# Designing a nanobody against a Triticinae knottin

The target is a knottin scorpion toxin-like domain-containing protein from Triticinae.

Target sequence: MESKAILLCLMLILQLGNSIHVEQCRQEASFTSPNCTKATCQSACQKSWGDDVLHVVCRITGITLETCYCIVCA

Starting nanobody, numbered sequentially along its chain: EVQLQASGGGLVQAGGSLRLSCAASGSTDNIVGYAWYRQSPGKERELVAKSRLVKPIYADSVKGRFTISNDAAKNTVDLQMNSLKPEDTAVYYCNALLIGFLGSPFGFKYVWGQGTQVTVSS

Structure prediction before any mutation:
């Protein structure tokens, strides 16, 4: 297996491949509060990232605290 | 773990309509989004429609004619295709995005369904 082949992949895999052209997604923390609901999380995420928001989720992150996460995709 | 099953393809005349459906089964609680792609012979697979929190995103070639909709309670996503053209002839694939671990910068996974053939005759 030649290192060069891998390297050209460094070419970063670019493109070449049959990497299917799917969007890239990430999680973004929006706010933390004692009460995170779908509605408040959705509103906050929409304000920050508009149409790029795929999904929102409230997660317990402390004893009485929840964090709103936005799943944002390009 | 998650399996997608697409259906609803067939032969239709130009100007007609078809509705594709994609049913998800298995551990579906982690699905956070859906998309439809299509592939014509000799061409790359291309995006047709993808879900978003508020309004879906469509390829320019299908805007105004196709509508994606999902039913989270039934774990299905549909693609309503109106005003079909011969250029819409392709194998259509549904796709789901799964999230593994909340709070992790990694842990997204894509699952593909088998394709369903749509043929639009003149």
């Amino acid at each position: 297996m030649e290192s060069k082949a891998i390297l050209l992949c460094l070419m970063l895999i670019l493109q070449l491949g049959n990497s299917i052209h799917v969007e890239q997604c990430r999680q973004e923390a929006s706010f933390t509060s004692p009460n995170c609901t779908k509605a408040t999380c959705q509103s906050a995420c929409q304000k920050s990232w508009g149409d790029d928001v795929l999904h929102v989720v409230c997660r317990i992150t402390g004893i009485t605290l929840e964090t709103c996460y936005c799943i944002v995709c390009a | 773990e998650v399996q997608l099953q697409a259906s609803g393809g067939g032969l239709v005349q130009a100007g007609g309509s078809l509705r594709l459906s994609c049913a998800a089964s298995g551990s579906t609680d982690n699905i956070v989004g859906y998309a439809w792609y299509r592939q014509s012979p000799g061409k790359e697979r291309e995006l047709v429609a993808k879900s978003r929190l508020v309004k879906p995103i469509y390829a320019d070639s299908v805007k105004g004619r196709f509508t994606i909709s999902n039913d989270a309670a039934k774990n299905t996503v549909d693609l309503q295709m109106n005003s079909l053209k011969p250029e819409d002839t392709a194998v259509y694939y549904c796709n789901a995005l799964l999230i593994g671990f909340l709070g992790s910068p990694f842990g997204f996974k894509y699952v593909w369904g088998q394709g369903t053939q749509v043929t639009v005759s003149s």

All structures, and all judgments of whether a mutation strengthens, weakens or preserves binding, are computed rather than measured.

## Trial 1: V32I and P105T

The binder's V32, in CDR1, rests against target H55, while P105 in CDR3 has no lasting contact. What do isoleucine and threonine do here?

Prediction: Affinity rises, and this variant becomes the incumbent. I32 reaches target L54 as well as H55, plausibly through its extra carbon. T105 only grazes the target, but the surrounding loop changes its contacts: binder F106 gains packing and a backbone hydrogen bond with target Q27, G103 switches its hydrogen bond from Q27 to R59, and L102 leaves V57. Either mutation could be responsible.

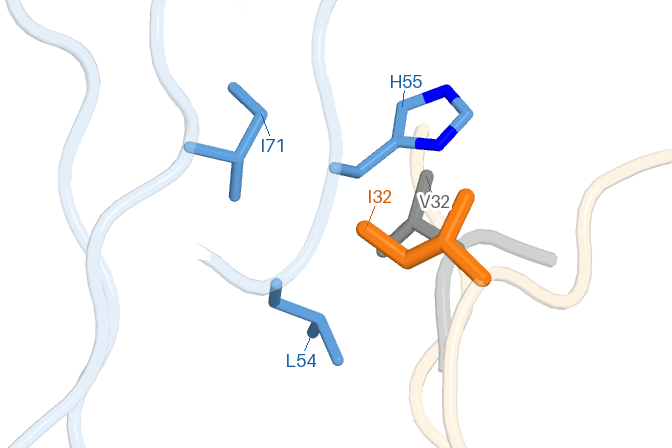
V32I beside target L54, H55 and I71, with the old side chain gray, the new one orange and target residues blue. These views use one predicted model apiece and draw its polar contacts as dashes; some don't hold up in repeat predictions, and the text doesn't count them.

## Trial 2: I32Y and F108W

Binder I32 touches target L54 and H55, and F108 in CDR3 lies against C25, R26 and I71. How do larger side chains fare at both positions?

Prediction: The variant is a far poorer predicted binder than the incumbent. It cannot be placed reliably on the target, so crowding at either site is only a guess.

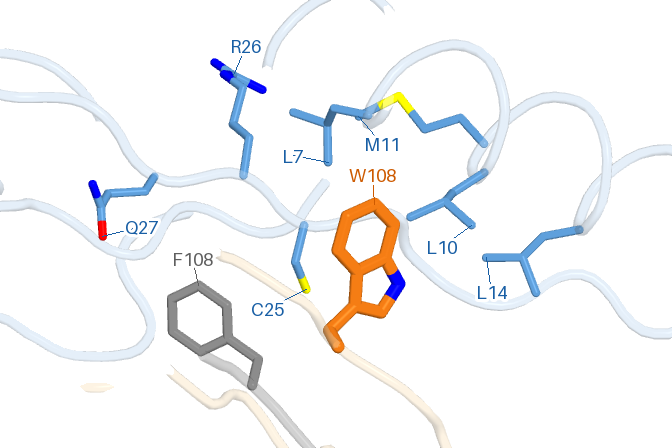
F108W with target residues including C25, R26 and Q27.

## Trial 3: I32S, K55N and F101Y

Binder I32 meets target L54 and H55, K55 in CDR2 brushes D51, and F101 in CDR3 leans on R59. What follows from putting a neutral polar group at each?

Prediction: Affinity falls, and the binding arrangement is uncertain. Serine may offer too little nonpolar surface to replace isoleucine, but the other mutations could also contribute.

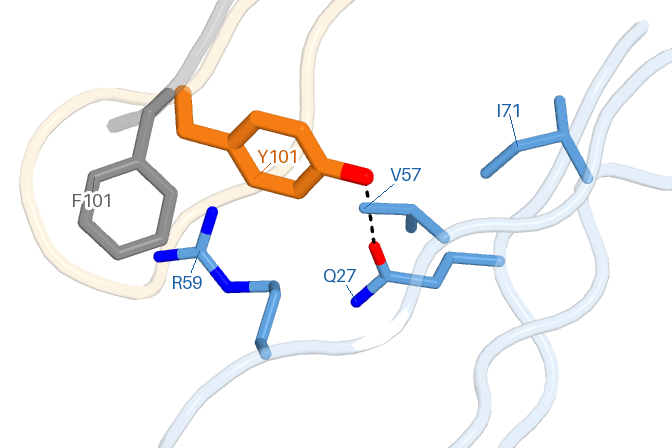
F101Y with target Q27, V57, R59 and I71.

## Trial 4: L53Y and F106L

In CDR2, binder L53 touches target Q42 and V53, pairing backbones with the latter. In CDR3, F106 covers Q27, V57, Y69 and I71, and its backbone hydrogen-bonds to Q27. What if the first gains a ring and the second loses one?

Prediction: Affinity drops sharply, with no dependable model of the complex. Tyrosine might hinder the backbone pairing, or leucine might cover too little of the patch beneath F106.

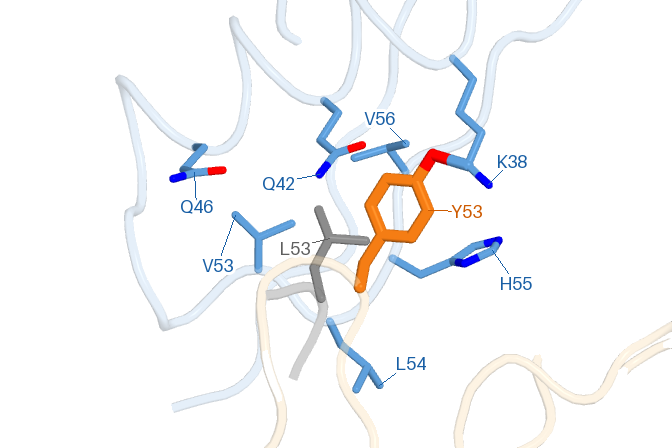
L53Y with target residues including Q42, Q46 and V53.

## Trial 5: F101W and Y110W

Binder F101 lies against target R59. Y110, also in CDR3, touches V22 and hydrogen-bonds to the backbone of E23. What happens when both become tryptophan?

Prediction: This is a far better predicted binder and the new incumbent. The existing contacts survive, and W110 adds packing against target E23. The broader rings probably bury more surface, and tryptophan generally pairs well with arginine, though neither mutation is tried alone.

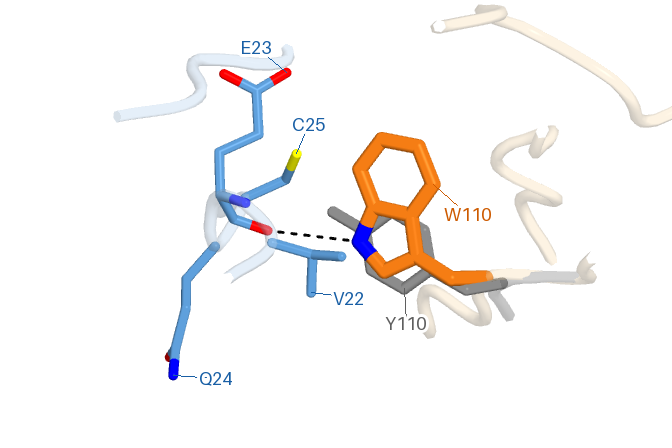
Y110W with target V22, E23, Q24 and C25.

## Trial 6: R52W, L97D and F108L

Binder R52, in CDR2, forms a salt bridge with target E23, touches D52 and hydrogen-bonds to the backbones of D51 and C73. In CDR3, L97 meets C25, and F108 meets C25, R26 and I71. How does replacing all three affect binding?

Prediction: Affinity falls steeply, and no trustworthy placement emerges. Tryptophan cannot form a salt bridge, and aspartate puts charge at a nonpolar contact, so there are several plausible causes.

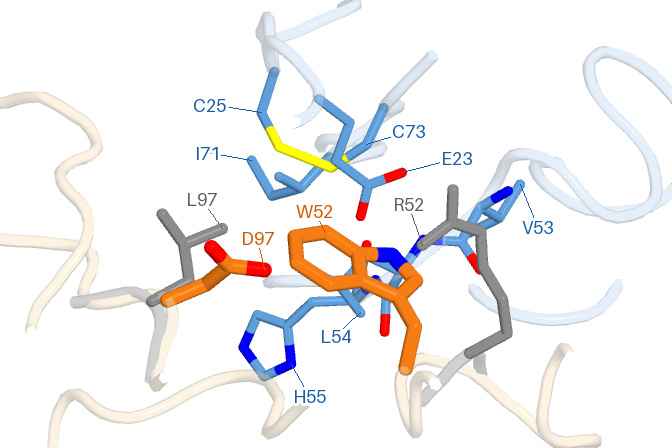
R52W and L97D, laid onto the incumbent's pose, with target residues including E23, C25 and C73.

## Trial 7: S104T and F108D

Binder S104, in CDR3, skims target Q27 and R59, while F108 sits against C25, R26 and I71. What comes of a threonine and an aspartate?

Prediction: The result is a much poorer predicted binder. Neither new residue holds a steady contact. Binder R52 also loses its bond to target C73, and F106 its bond to Q27 and contact with Y69. Losing the ring at 108 is the likelier cause, and aspartate finds no lasting partner in target R26.

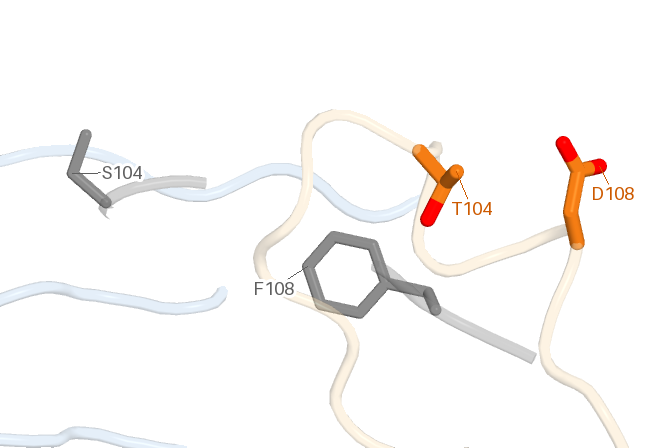
F108D and S104T, with the old binder laid onto the new pose and no target residue near enough to draw.

## Trial 8: G33L and S104Q

Binder G33, in CDR1, just reaches target L54, and S104 lightly touches Q27 and R59. What do longer side chains do at these marginal contacts?

Prediction: Affinity is greatly reduced, and the binder's position is unresolved. The sparse original contacts do not explain this, though glycine may provide space or flexibility that leucine cannot.

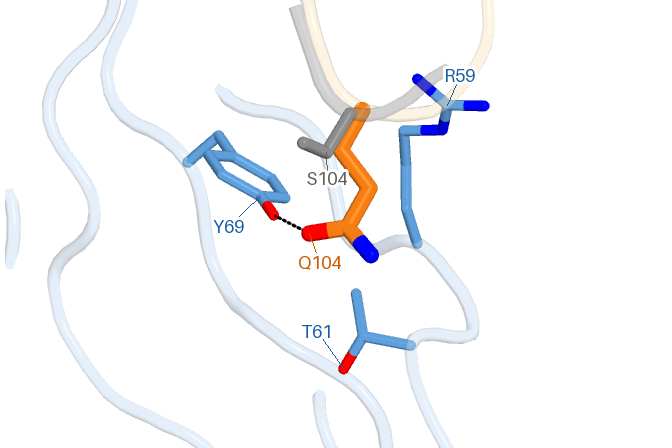
S104Q with target R59, T61 and Y69.

## Trial 9: I32F, S51D and W110F

Binder I32 contacts target L54 and H55, and S51 in CDR2 grazes L54. W110 covers V22 and E23 and bonds to the E23 backbone. How do two phenylalanines and an aspartate compare?

Prediction: They make a far poorer predicted binder, with no reliable pose. Phenylalanine lacks the hydrogen-bond donor that both tyrosine and tryptophan offer at 110, but bulk at 32 or charge at 51 could matter as much.

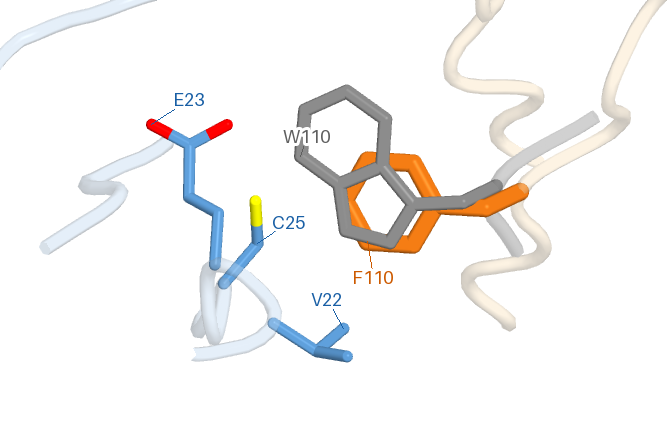
W110F with target V22, E23 and C25.

## Trial 10: L53Y, I57K and F108L

Binder L53 meets target Q42 and V53, I57 in CDR2 brushes D51, and F108 touches C25, R26 and I71. What is the effect of this combination, which puts a lysine near an aspartate?

Prediction: Affinity falls a long way, and the complex cannot be modelled with confidence. L53Y and F108L each appear in an earlier large loss, making both suspects and leaving the lysine's effect unknown.

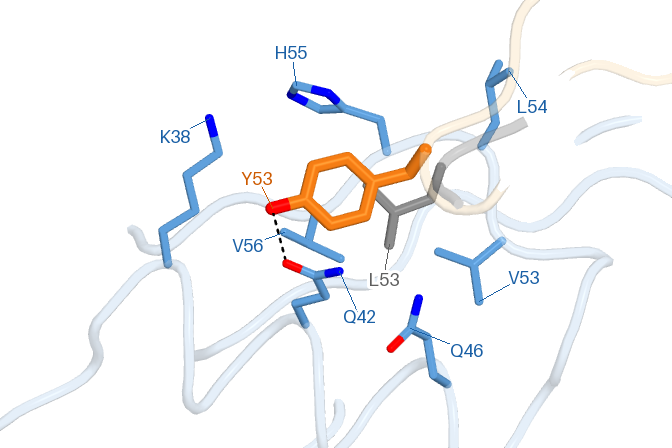
L53Y with target residues including Q42, V53 and H55.

## Trial 11: G33I and F106W

Binder G33 is at the edge of target L54. F106 spans Q27, V57, Y69 and I71, with a backbone bond to Q27. What happens when both grow?

Prediction: Affinity declines sharply. W106 keeps those contacts and adds target R59, while I33 has no steady partner. Binder Y34 and Y37 gain hydrogen bonds, but R52 loses its salt bridge to target E23 and bond to C73, and I99 leaves I71. Added bulk may shift the binder, with the new contacts failing to repay those losses.

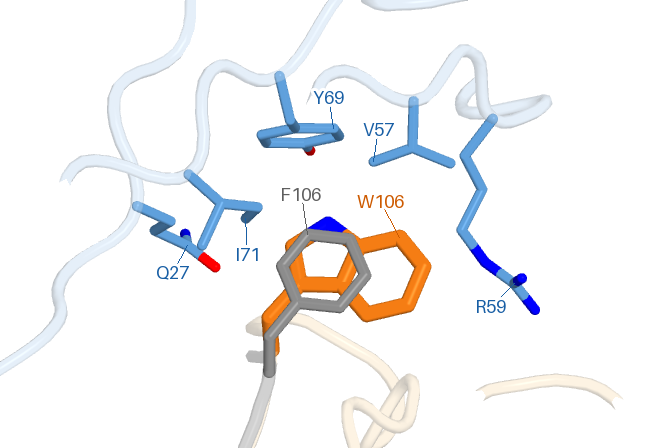
F106W with target Q27, V57, R59, Y69 and I71.

## Trial 12: S51N and I99T

Binder S51 skims target L54, and I99 in CDR3 rests on I71. How do asparagine and threonine perform?

Prediction: The variant is a poorer predicted binder. N51 still only skims target L54, whereas T99 loses I71. Binder F106 also gives up target V57, Y69 and its bond to Q27. A longer nonpolar side chain at 99 may help support this part of CDR3.

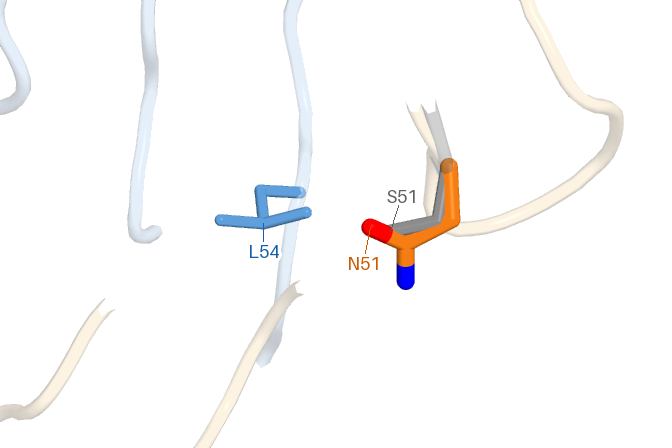
S51N with target L54.

## Trial 13: I32V, R52Y and T105S

Binder I32 touches target L54 and H55, and T105 grazes Q27. R52 bridges to E23, touches D52 and bonds to the D51 and C73 backbones. What follows from two small trims and a tyrosine?

Prediction: Affinity drops heavily, and the pose is in doubt. Valine at 32 is compatible with the starting complex, so suspicion falls mainly on losing arginine's charge and hydrogen bonds.

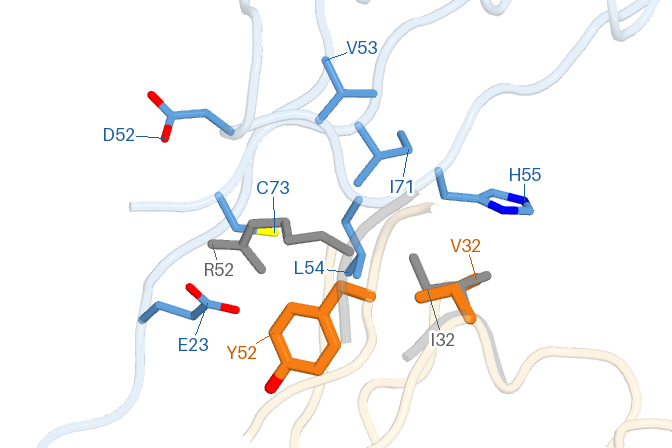
R52Y and I32V, laid onto the incumbent's pose, with target residues including E23, L54, H55 and C73.

## Trial 14: I32T and S51G

Binder I32 lies against target L54 and H55, with S51 just reaching L54. What do smaller residues do here?

Prediction: Affinity goes down. T32 keeps target H55 but loses L54, which G51 still grazes. Binder L53, L97 and W101 gain contacts, but I99 leaves target I71, and the bonds from R52 to C73 and F106 to Q27 disappear. Threonine may be too short and polar to replace isoleucine, though glycine could also loosen CDR2.

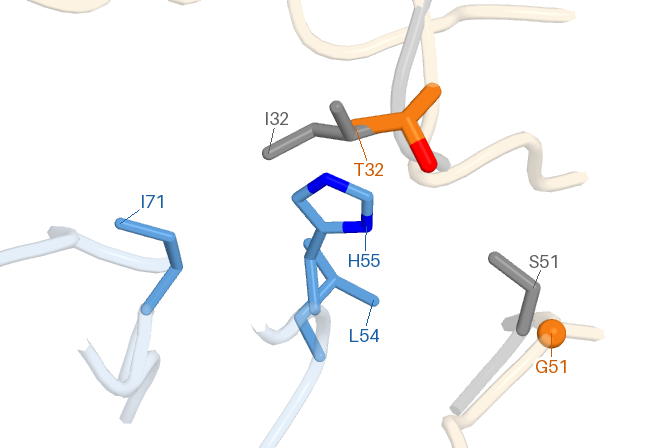
I32T and S51G with target L54, H55 and I71.

## Trial 15: R52K and F106I

Binder R52 engages target E23, D51, D52 and C73, while F106 covers Q27, V57, Y69 and I71. What happens if the first stays positive and the second stays nonpolar?

Prediction: This is a much poorer predicted binder. K52 keeps the bond to target C73 and touches L54, but loses E23, D51 and D52. I106 loses V57 and Y69. Binder K55 gains a salt bridge to target D51, while W110 loses its bond to E23. Shape probably matters as well as chemical class: arginine's forked tip can bond in several directions, and a flat ring spans more than isoleucine.

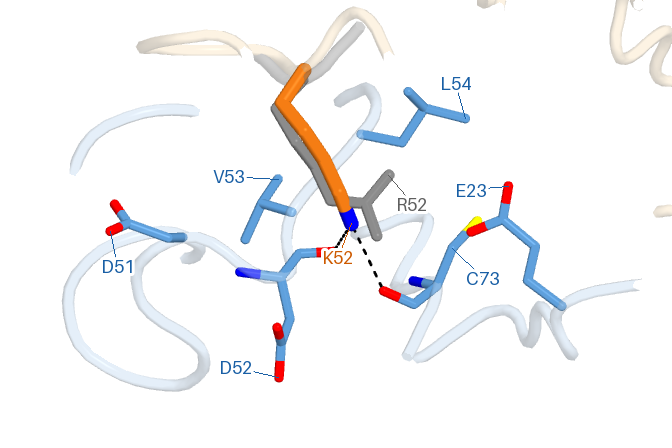
R52K with target residues including E23, D51, D52, L54 and C73.

## Trial 16: L53V, V54N and I99M

Binder L53 touches target Q42 and pairs backbones with target V53. Binder V54, also in CDR2, meets Q46, and I99 meets I71. How do valine, asparagine and methionine compare?

Prediction: Affinity rises, and the variant takes over as incumbent. Binder V53 keeps leucine's contacts, adds target Q46, H55 and V56, and extends the backbone pairing to target L54. N54 and M99 keep their predecessors' partners. Binder L97 gains target L54, while W110 loses packing against E23. Compact, strand-favoring valine may let the backbones approach more closely, but the three mutations share the credit.

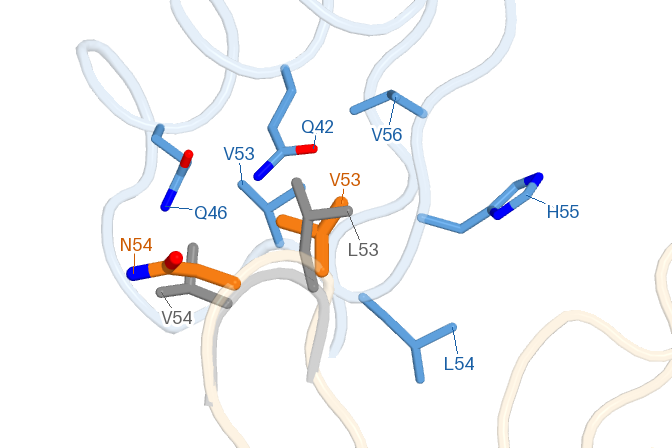
L53V and V54N with target Q42, Q46, V53, L54, H55 and V56.

## Trial 17: R52P, I57L and T105H

Binder R52 still engages target E23, D51, D52 and C73. I57 brushes D51, and T105 now rests on Q27. What do proline, leucine and histidine bring?

Prediction: Affinity falls far below the incumbent's, with no credible placement on the target. Proline cannot supply arginine's charge or hydrogen bonds and may distort the backbone, making it the leading suspect.

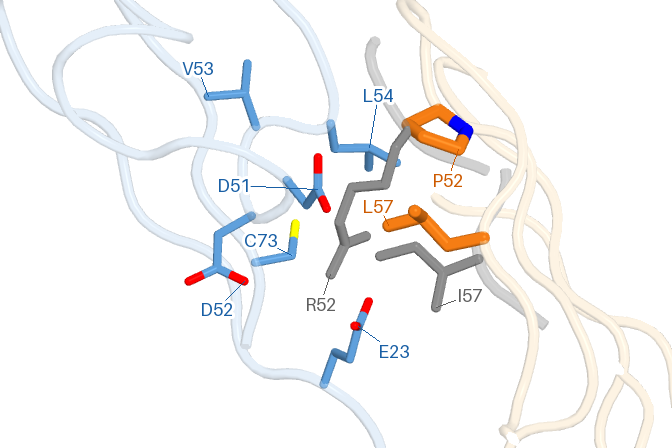
R52P and I57L with target residues including E23, D51, D52 and C73.

## What this target wants from a binder

The best design comes from trial 16 and carries V32I, L53V, V54N, I99M, F101W, P105T and Y110W. It is a far better predicted binder than the start, although its modelled interface is only moderately confident.

Final sequence: EVQLQASGGGLVQAGGSLRLSCAASGSTDNIIGYAWYRQSPGKERELVAKSRVNKPIYADSVKGRFTISNDAAKNTVDLQMNSLKPEDTAVYYCNALLMGWLGSTFGFKWVWGQGTQVTVSS

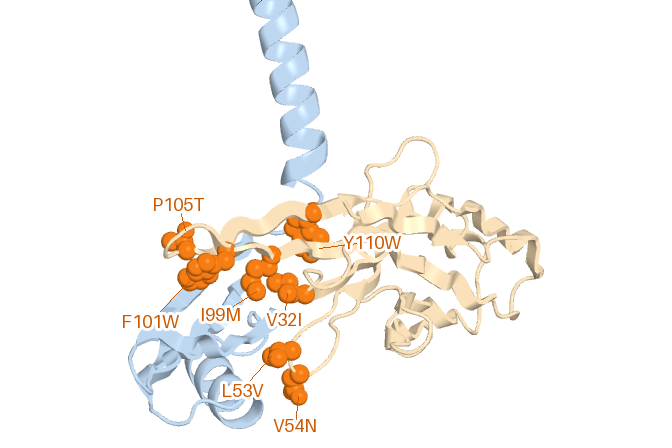
The final complex, with the target pale blue, the binder pale orange and side chains that differ from the start as orange spheres.

Every trial combines mutations, so preferences at single positions are inferences. In CDR2, the predictions favor arginine at 52, which joins binder K50 in salt bridges to target E23 and bonds to the backbones of D51 and C73. They also favor compact valine at 53, pairing with the backbone of target V53 and L54.

Medium-sized nonpolar side chains suit the target's strands: binder I32 against L54, H55 and I71, L97 against C25 and L54, and M99 against I71. The predictions favor phenylalanine at 106, over target Q27, V57, Y69 and I71, and at 108, over C25, R26 and I71. Tryptophan suits 101, against target R59, and 110, which touches V22 alongside framework W112 and bonds to the E23 backbone.

The predictions argue against replacing binder R52, even with lysine, or exchanging F106 or F108. They also disfavor bulk at 33, rings at 32 or 53, and polar residues at 32, 97 or 99.